A minibinder against a bacterial lipoyl-binding domain

The target is from a bacterial lipoyl-binding domain-containing protein: MPGVIVEVRVEPGQEVAKGDILLILEAMKMQNEIRAADAGVVSAVHVAAHDTVGGGDKLVEFAPAAAAEE

The starting design is an 81-residue minibinder: SDNSLTVTLGRPDGPSITITSRPLEDADEDDLEGIEVEATDIDDNTVELTLTNRDDDEEESLSITVPVDNASDYQAYAERN

The site centres on target strand M30–A36, which pairs with the binder's second strand through backbone hydrogen bonds. Binder L24 and I35 lie against the neighbouring target turn, around M28 and M30, while the binder's fifth strand meets target L25, G55, G56 and L59.

All structures and binding changes here are computed from predicted interfaces, not measured. Each round mutates the best design so far, called the parent.

Round 1 makes P67→R in the binder's fifth strand and gives a far better predicted binder. The proline has no stable contact, whereas arginine forms a backbone hydrogen bond with target F62 and rests against A63. Proline lacks an amide hydrogen, so the gain may owe more to strand pairing than to charge. Binder S16, I17 and N53 also gain contacts, and this design becomes the parent.

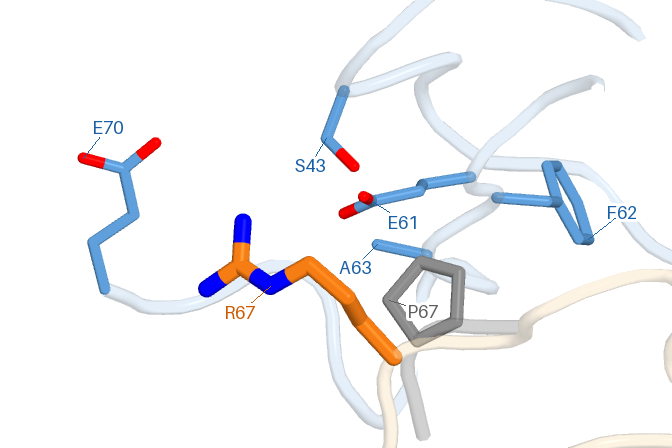
P67→R near target E61, F62 and A63, with the old binder laid onto the new pose (old side chain gray, new one orange, target residues blue). Dashes in these pictures mark polar contacts in a single prediction; the text goes by what most predictions agree on, which may be fewer bonds.

In round 2, P15→T in the second strand is predicted to impair binding. Threonine trades proline's packing against target A37 for a hydrogen bond to its backbone, perhaps a poor exchange for a snug, rigid ring. Removing a proline is no general recipe, and P15 stays.

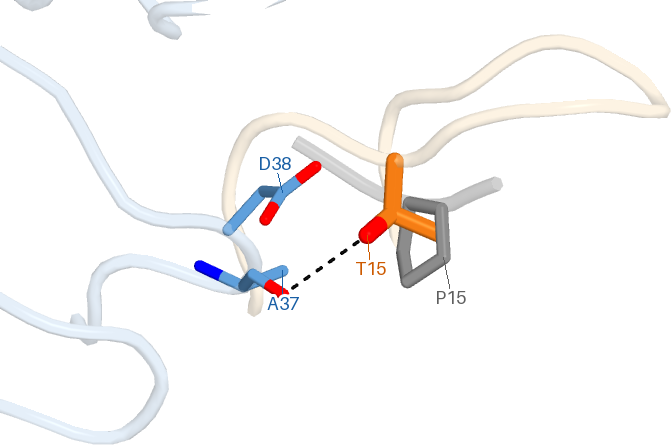
P15→T beside target A37 and D38.

Round 3 combines P15→K and T20→N, leaving predicted binding about the same. Lysine still lies against target A37, and asparagine keeps the backbone bond to target E33, which needs no particular side chain. The parent is retained.

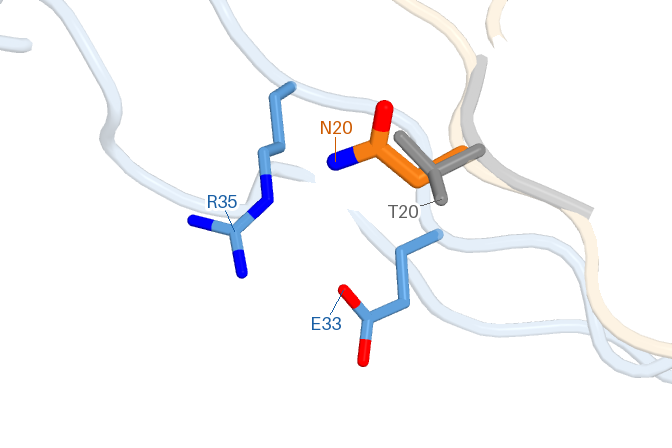
T20→N beside target E33 and R35.

Round 4 tries S16→Y, which is expected to reduce affinity and is dropped. Both residues bond to the backbone of target A37 and touch P64, so their contacts do not explain the result. Binder V66 loses contact with target F62, but that also happens in the neutral round 3.

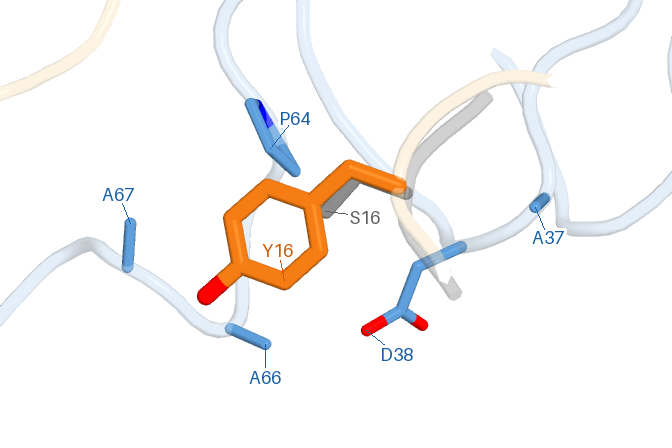
S16→Y near target A37, D38 and P64.

Round 5 brings I19→M, L24→M, A27→G and T65→I, a set that is inferior by the score and is not kept. Binder M19 adds contact with target N32, but M24 loses target Q31 and G27 no longer grazes target K29. Binder I65 meets target K58 in place of E61 and gives up a backbone bond to target F62. Weaker strand pairing is plausible, though no mutation is isolated.

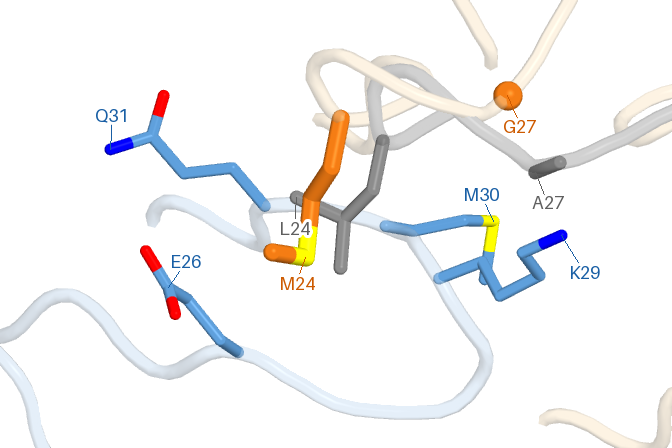
L24→M and A27→G near target E26, K29, M30 and Q31.

In round 6, the loop mutation E60→S makes little difference to expected affinity. Serine still touches target M1, but loses the hydrogen bond to it and the contact with target M28. These seem dispensable here, and the parent stands.

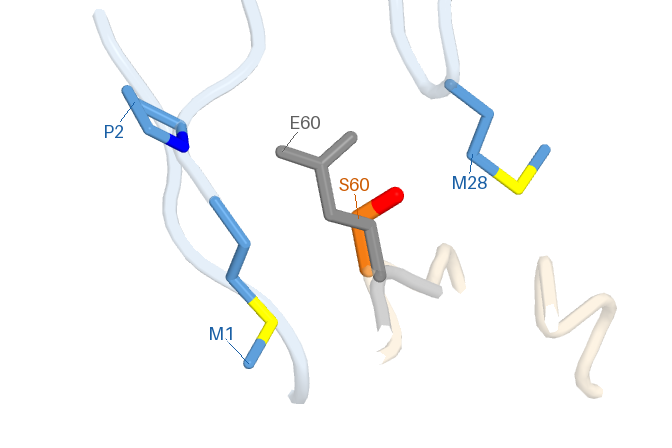
E60→S near target M1, P2 and M28.

Round 7 pairs I19→M with V68→L and is predicted to destabilize the complex greatly. Methionine again reaches target N32 as well as I34, while leucine loses a faint contact with target A67. Such small changes hardly explain the drop. Both designs carrying binder M19 fare badly, although it is never tested alone.

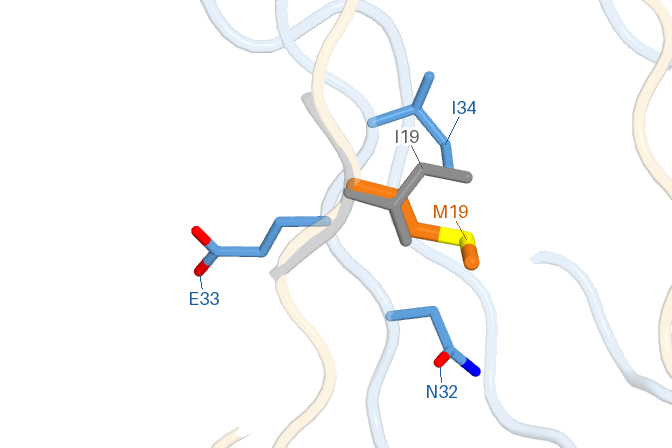
I19→M beside target N32, E33 and I34.

Round 8 makes I35→L, S61→V, D69→I and Y74→F, giving a much poorer predicted binder. In the parent, I35 meets target M30 and D69 meets target A67, while the other two only skim the target. The variant cannot be placed reliably, so its contacts are unknown.

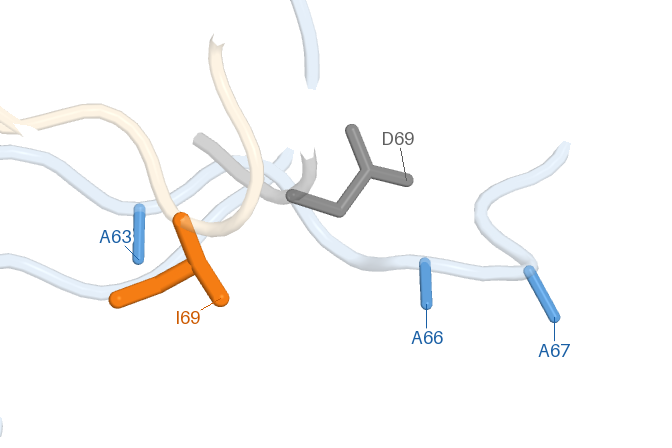
D69→I near target A63, A66 and A67.

In round 9, P15→N, I17→T, L51→F and R67→K are predicted to impair binding severely. Again no trustworthy complex emerges. The parent's I17 sits against target I34 and F62, a hydrophobic patch that may suit threonine poorly, but any of the four mutations could contribute.

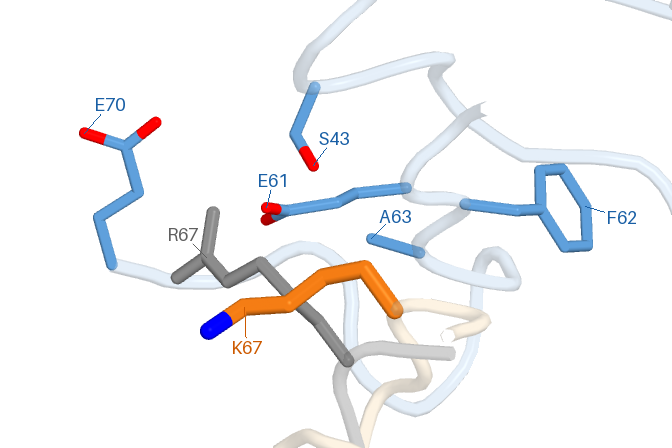
R67→K near target E61, F62 and A63, with the variant laid onto the parent's pose.

Round 10 introduces T18→D and L24→V, and expected affinity falls sharply. Both positions keep their backbone bonds, and aspartate adds contact with target A37. The shorter valine holds target K29 and M30 but no longer reaches E26 or Q31, which may account for part of the loss.

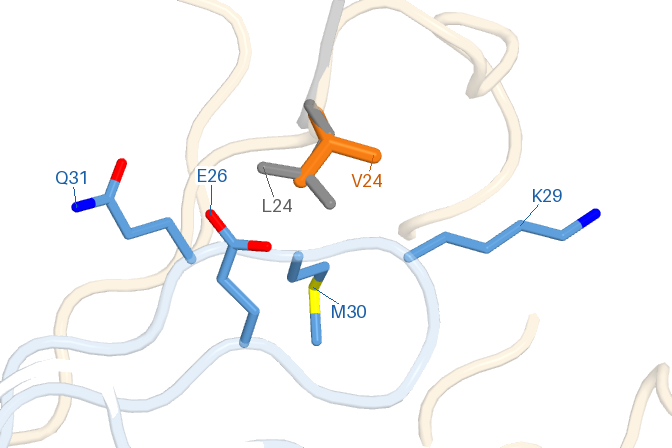
L24→V near target E26, K29, M30 and Q31.

Round 11 combines I17→L, T18→K, L24→F and N53→I, and is far inferior by the score. The latter three preserve their contacts, but leucine only brushes target I34 and F62, and binder I64 loses target L59. Looser hydrophobic packing may outweigh new polar contacts, including a salt bridge from binder D31 to target K29.

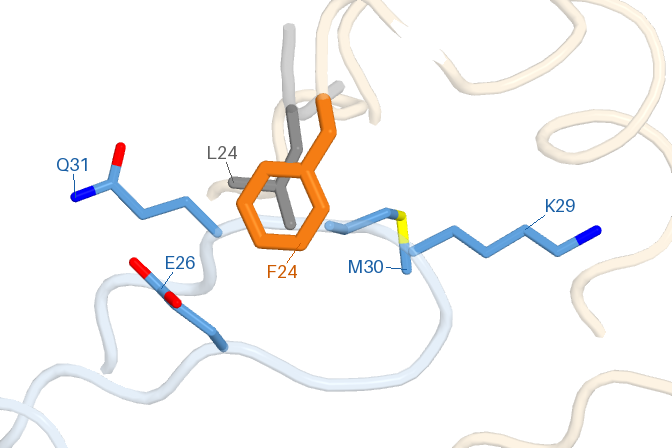
L24→F near target E26, K29, M30 and Q31.

With T18→L and E58→Q, round 12 yields a comparable predicted binder. Leucine keeps the backbone bond to target R35, and glutamine turns a glancing contact with target M1 into a hydrogen bond. Binder I17 loses target I34, so the effects may cancel. The parent still carries only P67→R.

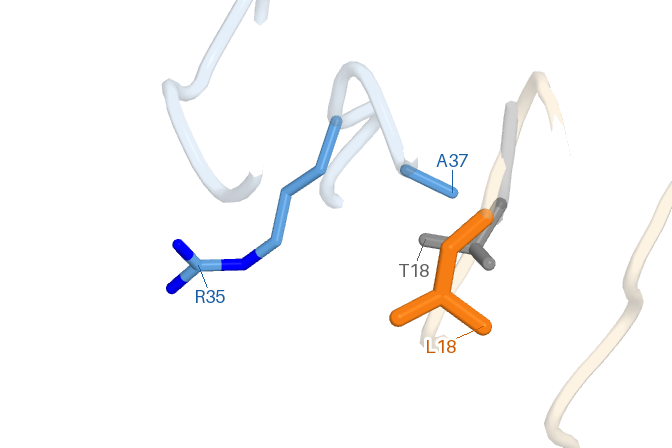
T18→L beside target R35 and A37.

Round 13 makes S21→L and L62→F, which together are predicted to improve binding. In the second strand, leucine gives up serine's hydrogen bond to target N32 and nestles against both M30 and N32. In the fifth, phenylalanine keeps target M28 and N32 and adds L25, A27 and L59. Larger nonpolar side chains probably cover this mostly hydrophobic surface more fully. Binder D31 also gains a salt bridge to target K29. Both mutations enter the parent and share the credit.

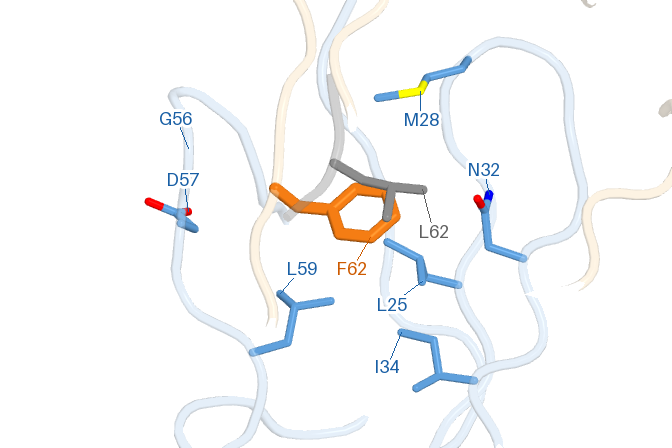
L62→F among target L25, M28, N32 and L59.

Round 14 tries D26→W, E60→M, S61→H and S63→Y, and is predicted to destabilize the complex strongly. The parent's E60 hydrogen-bonds to the backbone of target M28, and its S61 and S63 to the target backbone around G56. Bulky rings may not fit so close to that loop, but the variant has no dependable placement to confirm this.

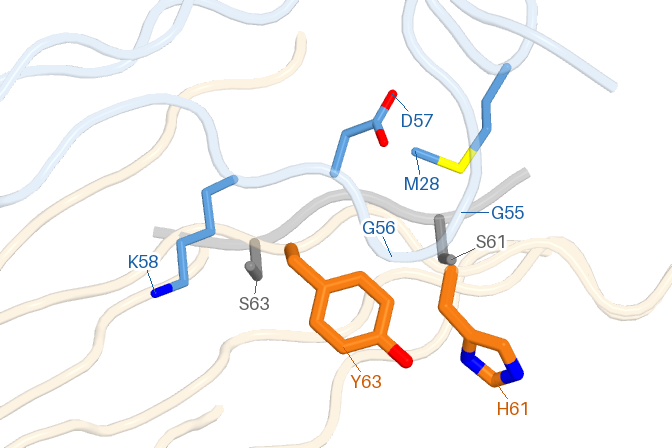
S63→Y and S61→H near target G55, G56, D57 and K58.

In round 15, P15→V, I19→S, L24→K and E60→D produce a far poorer predicted binder. Lysine gains a salt bridge to target E26 but loses Q31. Meanwhile valine loses target A37, serine scarcely reaches target N32 and I34, and aspartate retains only a faint touch on target M28. An added charge pair apparently cannot repay so much lost packing.

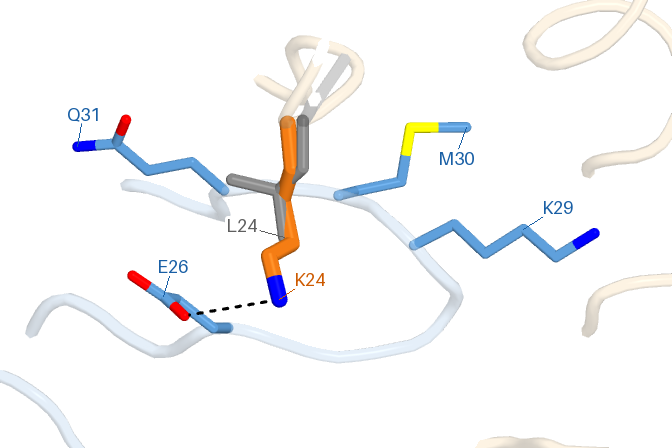
L24→K near target E26, K29, M30 and Q31.

Round 16 makes R11→K, L21→M, V68→E and Y74→D, which are expected to reduce affinity greatly. The parent's L21 covers target M30 and N32, and the other three lie near target A67. Acidic groups may be unwelcome beside that nonpolar residue, though the modelled complex is too uncertain to say. The parent from round 13 remains.

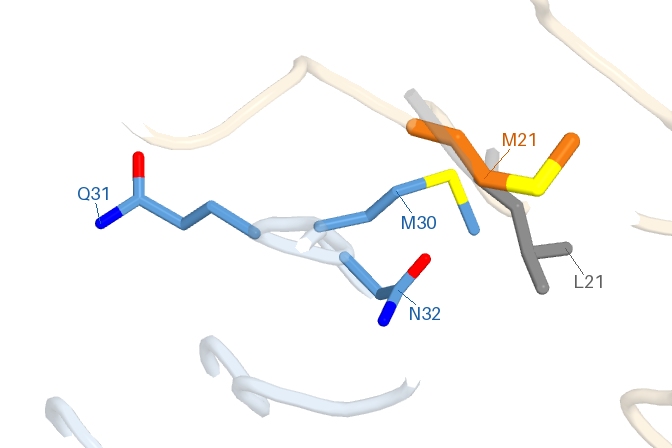
L21→M beside target M30, Q31 and N32.

Round 17 combines R22→E, D31→V, L51→W and S61→T, and is predicted to stabilize the complex. Where leucine in the fourth strand only grazes the target, tryptophan hydrogen-bonds to target N32 and lies against I34. Its ring offers both an NH donor and a broad nonpolar face, which may suit this mixed surface. Glutamate keeps the backbone bond to target Q31, while valine loses the salt bridge to target K29 and threonine the bonds to target G56. Binder E58 and E60 gain bonds to the target backbone. No single cause is isolated, and all four mutations pass into the parent.

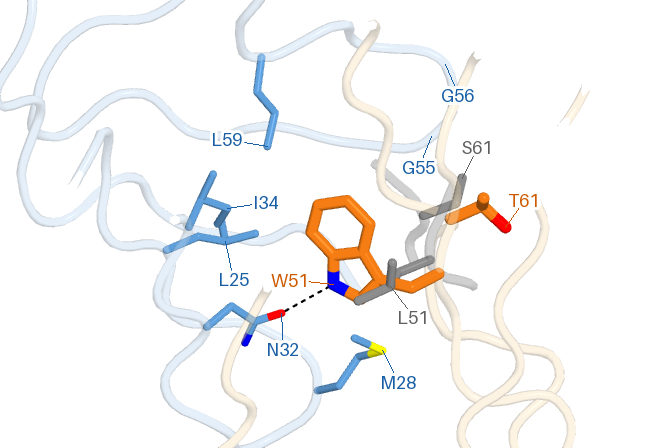
S61→T and L51→W near target N32, I34, G55 and G56.

Round 18 tries N70→R, which is inferior by the score and is discarded. Neither loop residue makes lasting contact with the target. Elsewhere a few contacts appear and binder F62 loses target G3, but these shifts offer no clear explanation.

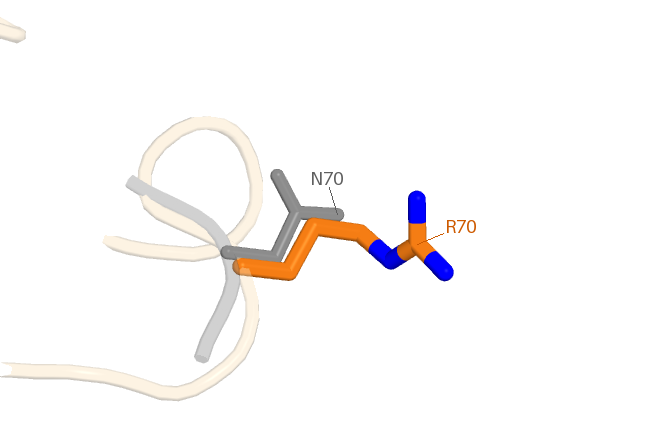
N70→R, with no target residue close enough to be drawn.

The best design overall comes from round 17 and is a far better predicted binder than the start. It carries S21→L, R22→E, D31→V, L51→W, S61→T, L62→F and P67→R: SDNSLTVTLGRPDGPSITITLEPLEDADEDVLEGIEVEATDIDDNTVELTWTNRDDDEEETFSITVRVDNASDYQAYAERN

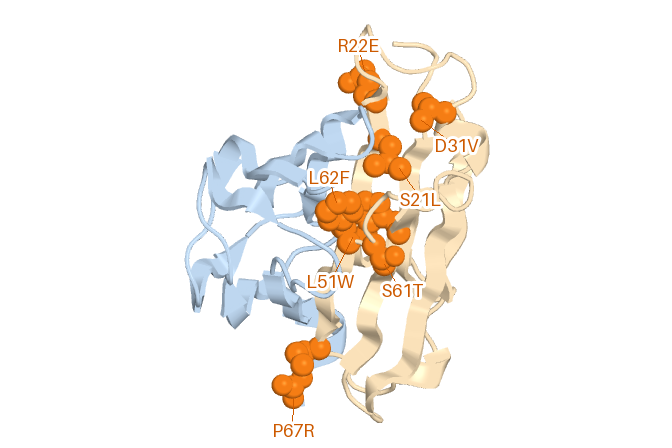
The whole final complex, with the target pale blue, the binder pale orange and side chains that differ from the start as orange spheres.

The predictions favor a binder that pairs backbones along two target edges: binder S16, T18, T20 and E22 with target Q31–A37, and binder S63, T65 and R67 with target L59–F62. Positions 18 and 20 tolerate some substitution, while 67 favors arginine over proline, probably for its free backbone NH.

Around those edges, the predictions favor well-fitted hydrophobic side chains on the binder: isoleucines at 17 and 19 against target I34, leucines at 21 and 24 around target M30, phenylalanine at 62 over target L25 and M28, and tryptophan at 51 beside target N32 and I34. They disfavor threonine at binder position 15, tyrosine at 16 and arginine at 70. Less certainly, since these mutations come in groups, they argue against small polar residues at 17 and 19, a shorter side chain at 24, bulky rings at 61 and 63, and giving up packing for a salt bridge.